Interviewer: What is the target, and where is its site?

Designer: It is an NlpE N-terminal domain-containing protein from Dyadobacter, possibly a single domain of it. The site spans several strands, nearby loops and part of a helix. All structures and outcomes here are computed predictions, untested by experiment.

Interviewer: The target sequence is: MKKFIWLPFLVLASWAASGWNKPGHVVSPEPEIFVAATPCDAVPRHLLAIPTDLDCEMIKWRLTLRRDPRNLGRDDFKLQYTYGMTRPGTQGFMNDGFSKEISGKWVISKNTGKLPGKQVFTLQPATSQYPIVLLQMSDRMLHLLDTQGNLMIGNAGFSYTFNKQNANL

The starting nanobody is: QVQLQESGGGLVQAGGSLRLSCKASGIILSISNVTWYRQAPGKERELVALILINGIDGTVDSVKGRFTISRDNVQNTVYLEMNNLKPEDTAVYYCNAFDPSTRRSYWGQGTQVTVSS

Numbering runs sequentially along each chain, and all substitutions are in the nanobody. What does I56H in CDR2 do?

Designer: It ranks worse, so the start remains the current lead. Neither version has a reliable placement on the target, so contacts cannot explain the difference.

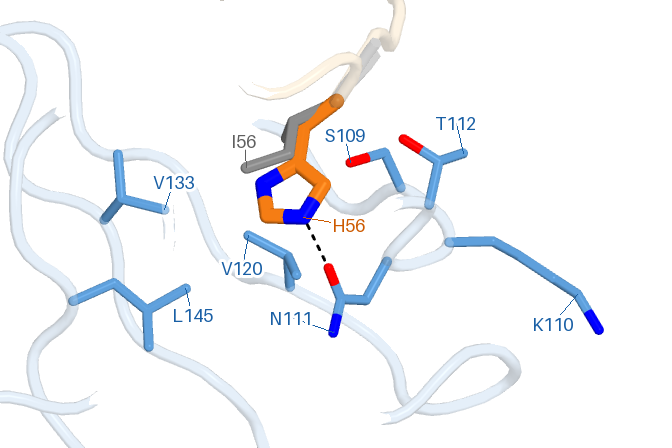
I56H near target N111, V120 and V133, with the old side chain gray, the new one orange and target residues blue. Dashes in these pictures mark polar contacts in a single prediction; the text goes by what most predictions agree on, which may be fewer bonds.

Interviewer: And S32G in CDR1?

Designer: It is expected to help and becomes the current lead. The nanobody now settles into a pose, although G32 has no consistent target contact. Glycine's backbone freedom may help the loop indirectly.

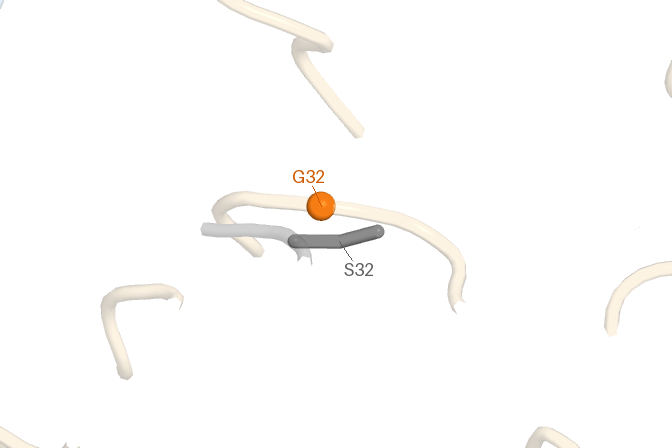
S32G, with no target residue close enough to draw.

Interviewer: What about N33A in CDR1, with P100L and S105D in CDR3?

Designer: That step ranks far worse. The original residues graze target P131, Y130 and Q129, respectively, and the variant has no dependable pose. Such light contacts do not reveal which substitution matters.

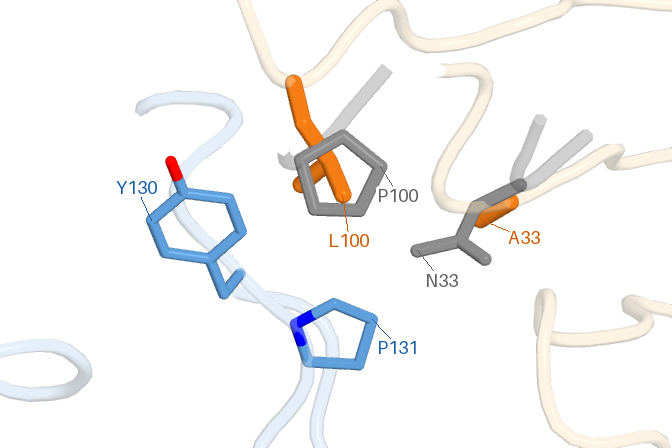
P100L and N33A beside target Y130 and P131.

Interviewer: How about L50F and D57S in CDR2, with N96Q in CDR3?

Designer: They are expected to hurt greatly, and the placement becomes uncertain. In the current lead, L50 rests against target V107 and T122, D57's backbone hydrogen-bonds to target S109, and N96 brushes target Q129. Phenylalanine may fit those strands poorly, but its effect is not isolated.

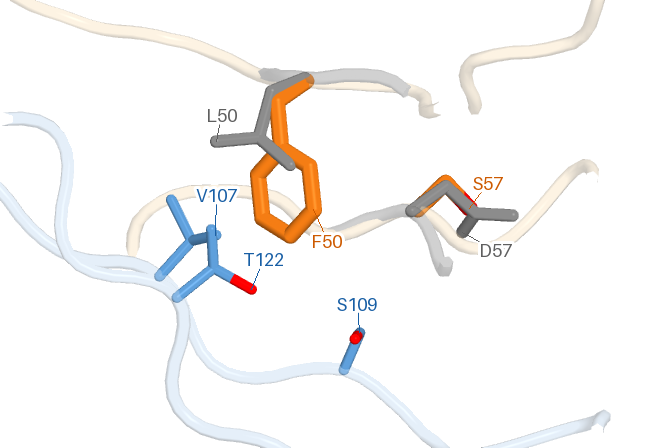
L50F and D57S, overlaid on the earlier pose, with target V107, S109 and T122.

Interviewer: And L50V, N96L and S105N?

Designer: These also rank far worse, with no reliable pose. Of the replaced residues, only L50 makes substantial contact. Larger and smaller replacements both appear in losing variants, hinting that leucine suits this patch, though the accompanying substitutions could be responsible.

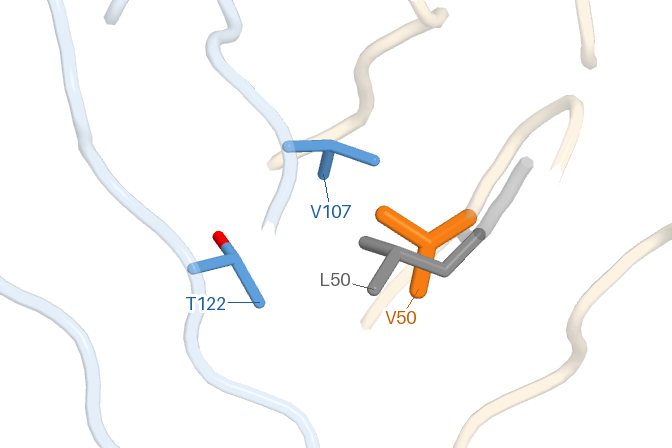
L50V beside target V107 and T122.

Interviewer: What happens with L52V, G55F and D57E, all in CDR2?

Designer: The modelled interface improves greatly, and all three carry forward. Where G55 only grazes target T112, F55 lies against target N111, G113, K114 and G149, and its backbone hydrogen-bonds with T112. Position 57 trades its bond to target S109 for backbone pairing with K110 and packing against T112. V52 keeps target P131 and adds T122, while the unchanged I53 gains target V133, T147 and Q148. The ring offers surface that glycine lacks, and the smaller valine may let the loop sit closer, but credit belongs to the group.

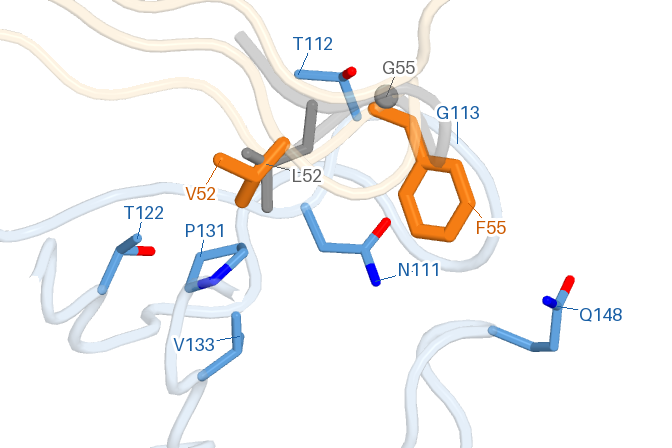
G55F and L52V among target N111, T112, G113, T122 and P131.

Interviewer: What of V52T and E57T, with D99S in CDR3?

Designer: The combination is computed to be highly unfavorable, leaving no trustworthy pose. Threonine resembles valine in shape but brings a hydroxyl toward nonpolar target P131, which may be costly. E57's contacts are also at stake, whereas D99 has no stable ones.

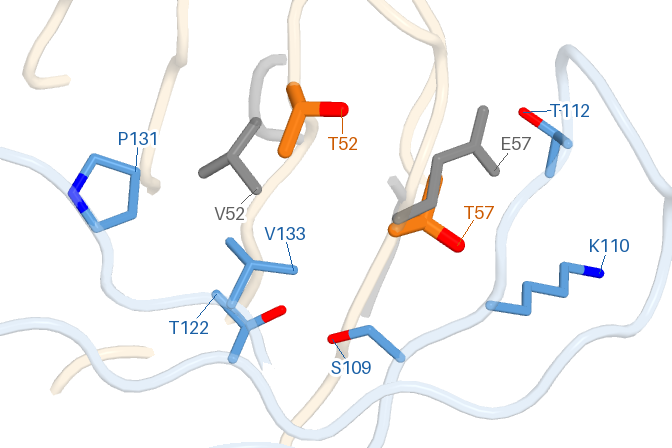
E57T and V52T, overlaid on the earlier pose, with target K110, T112, T122 and P131.

Interviewer: And F55S and T59I in CDR2, with P100F?

Designer: The variant is predicted to bind far more weakly. S55 retains the backbone bonding to target T112 and adds a bond to G113, but the ring's packing disappears, as does E57's against T112. F100 still meets target Y130 but lacks proline's backbone hydrogen bond to it. Position 59 skims target V107 and I108 either way. The added bond apparently cannot offset these losses.

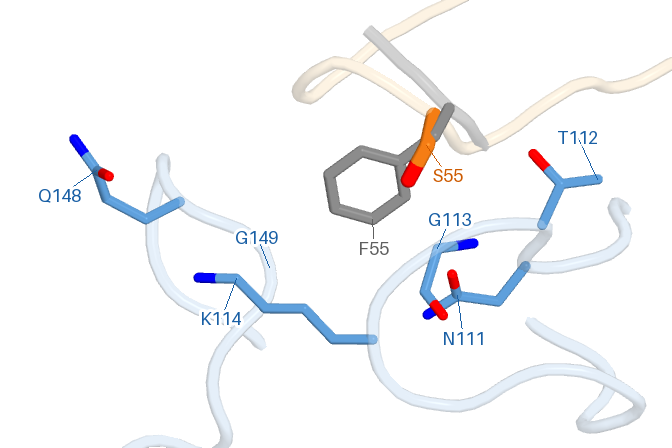
F55S beside target N111, T112, G113, K114 and G149.

Interviewer: How do T35N in CDR1, V52Q in CDR2 and F98N in CDR3 fare?

Designer: They rank far worse, with the placement unresolved. In the current lead, T35 brushes target Q124, V52 meets target T122 and P131, and F98 lies against target Q129 and Y130. The polar amides may reproduce that packing poorly.

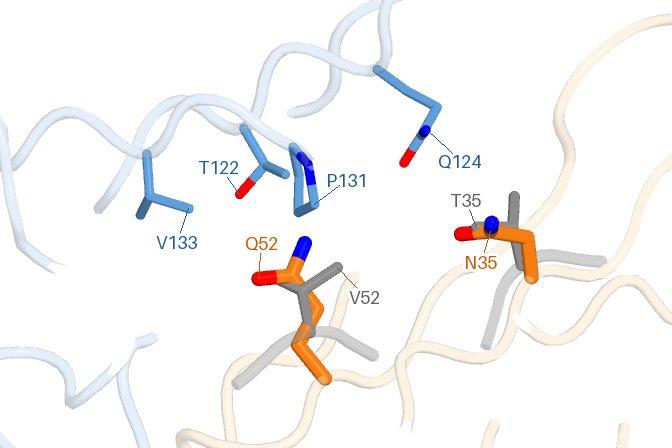
V52Q and T35N near target T122, Q124 and P131.

Interviewer: What does P100L do alone?

Designer: It is expected to hurt. Leucine keeps the packing against target Y130 but loses the backbone hydrogen bond to it. Proline's rigid ring may orient the backbone for that bond.

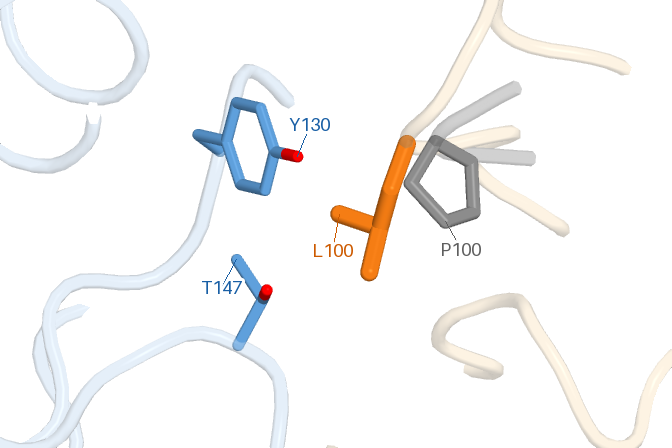
P100L beside target Y130 and T147.

Interviewer: And N54P in CDR2?

Designer: That ranks worse. Neither residue consistently touches the target, so contacts offer no explanation. Proline might distort the loop between I53 and F55.

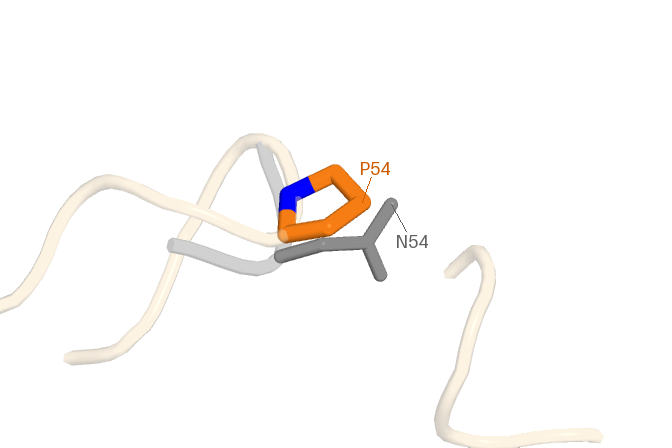
N54P, with no target residue within drawing distance.

Interviewer: What follows from N33F, F55G and E57P?

Designer: The modelled interface deteriorates sharply, and no clear pose remains. The step enlarges N33 where it meets target P131 and removes the F55 ring. Proline also lacks a backbone amide hydrogen, which could disrupt pairing with target K110.

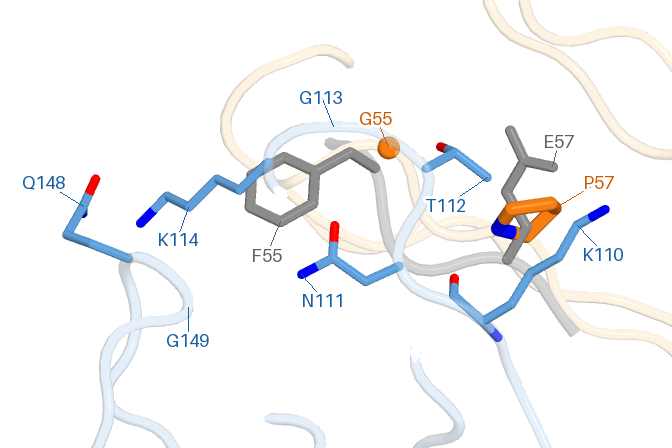
F55G and E57P, overlaid on the earlier pose, with target K110, N111, T112 and G113.

Interviewer: And T35S, F55L and E57D?

Designer: Binding is predicted to be much weaker, with an uncertain placement. Each substitution keeps its broad chemistry but shrinks the side chain. Shape and reach may therefore matter along target K110 to K114, where F55 and E57 sit.

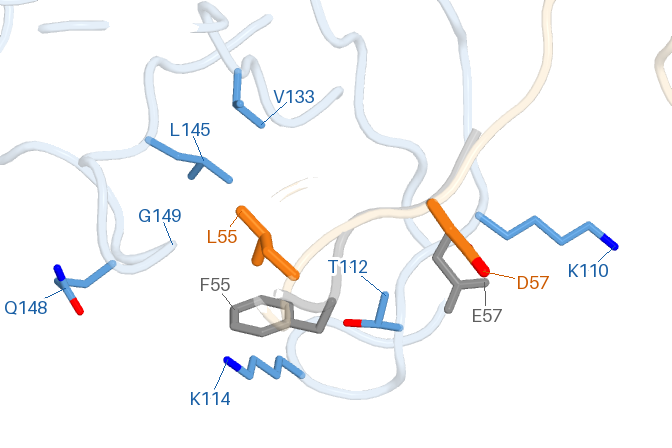
F55L and E57D near target K110, T112, K114 and G149.

Interviewer: What about I53S in CDR2, with E57W and S105N?

Designer: They are computed to be strongly unfavorable, without a settled pose. Serine offers little to replace I53's packing against target V133, T147 and Q148, and tryptophan may crowd target T112. S105 has only a glancing contact with target S128.

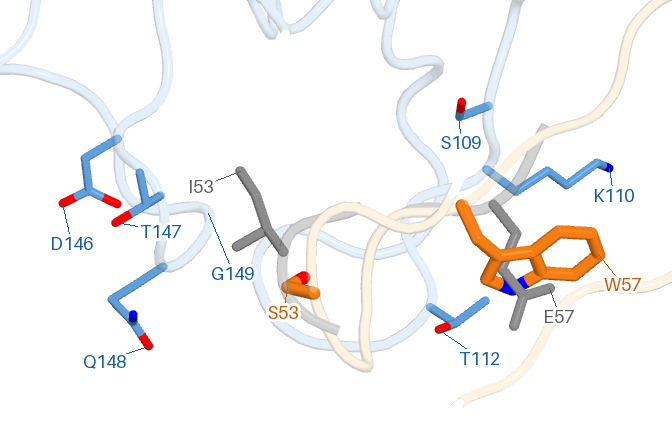
I53S and E57W near target K110, T112, T147 and Q148.

Interviewer: And V52T, I56V and G58S, all in CDR2?

Designer: This step ranks far worse and cannot be placed reliably. Valine shortens I56, which nestles against target N111, V120 and V133. Serine adds a side chain where G58 skims target V107 to S109, and position 52 again turns polar. Any of these could contribute.

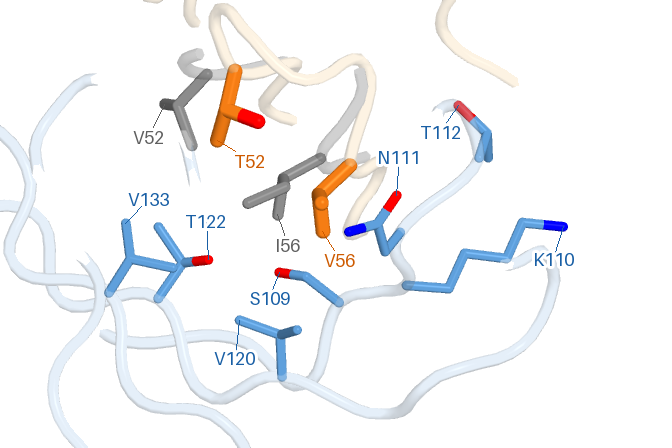
I56V and V52T, overlaid on the earlier pose, with target N111, V120, T122 and V133.

Interviewer: What happens with F98R, D99S and P100L in CDR3?

Designer: This variant is predicted to bind more tightly and becomes the current lead. In place of F98's packing against target Q129 and Y130, R98 lies against target Q124 and S128 and hydrogen-bonds to the backbone of P125, T127 and Q129. Arginine's long, donor-rich side chain suits a loop's exposed carbonyls. S99 brushes target Y130. L100 contacts target Y130 and T147, with the backbone bond shifting from Y130 to target H46.

Elsewhere, G32's backbone now bonds to target Y130, and N33 bonds to target Q124 and meets Y130. I53 loses target V133, and R103 loses target Y130. Since P100L alone ranks worse, the gain seems to need one or both companions.

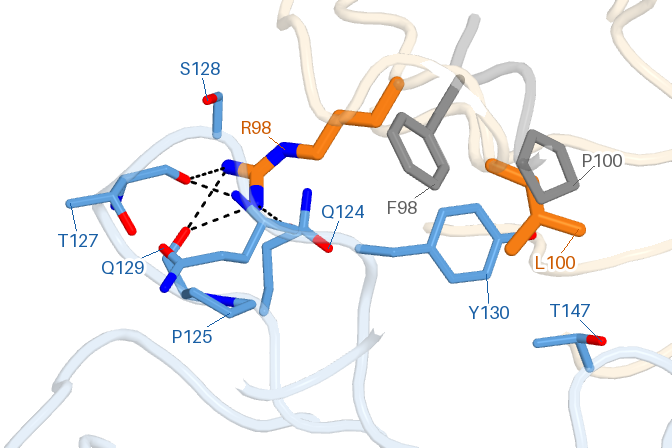
F98R and P100L with target Q124, P125, T127, Q129, Y130 and T147.

Interviewer: And G32V, E57N and G58R?

Designer: They are expected to hurt severely, and the pose becomes unreliable. Valine could restrict the backbone that bonds to target Y130, asparagine may lack E57's reach toward target T112, and arginine may crowd target V107 to S109. Their effects cannot be separated.

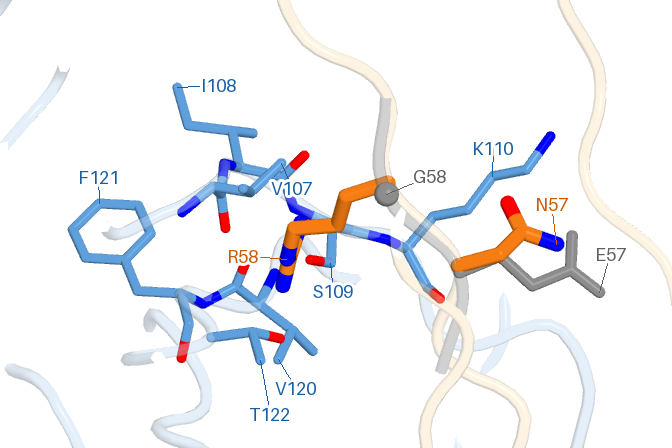
E57N and G58R, overlaid on the earlier pose, with target V107, I108, S109 and K110.

Interviewer: Which design is best overall?

Designer: The one carrying S32G, L52V, G55F, D57E, F98R, D99S and P100L. It ranks far better than the start, with a confidently predicted interface.

Its sequence is: QVQLQESGGGLVQAGGSLRLSCKASGIILSIGNVTWYRQAPGKERELVALIVINFIEGTVDSVKGRFTISRDNVQNTVYLEMNNLKPEDTAVYYCNARSLSTRRSYWGQGTQVTVSS

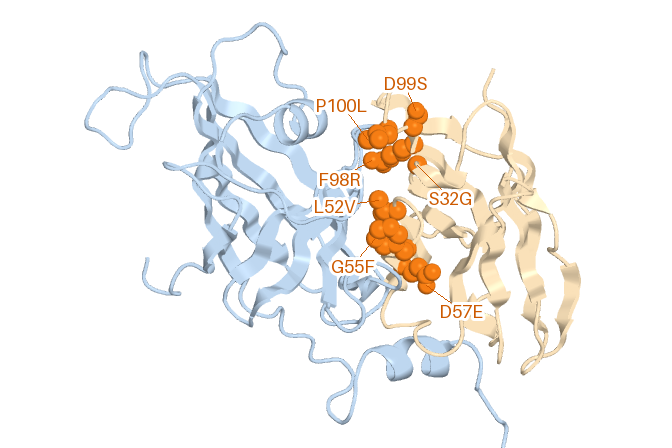
The final complex, with the target pale blue, the binder pale orange and side chains that differ from the start as orange spheres.

Interviewer: What does this target want from a binder?

Designer: The predictions favor a largely hydrophobic CDR2: L50, V52, I53 and I56 against the target's strands and neighboring loops, aromatic F55 along target N111 to K114, and E57 pairing its backbone with target K110. Around target Q124 to Y130, they favor the hydrogen-bond donor R98 together with S99 and nonpolar L100, supported by flexible G32 and polar N33 and T35. The nanobody's framework also contributes, with L47 against target V107 and Q124, and V60 to S62 at target N71 and G73.

They disfavor polar replacements at 52, 53 and 56, smaller residues at 55, proline at 54, replacing E57, and side chains at 32 or 58. Most of those warnings come from combined substitutions, so they remain tentative for any single position.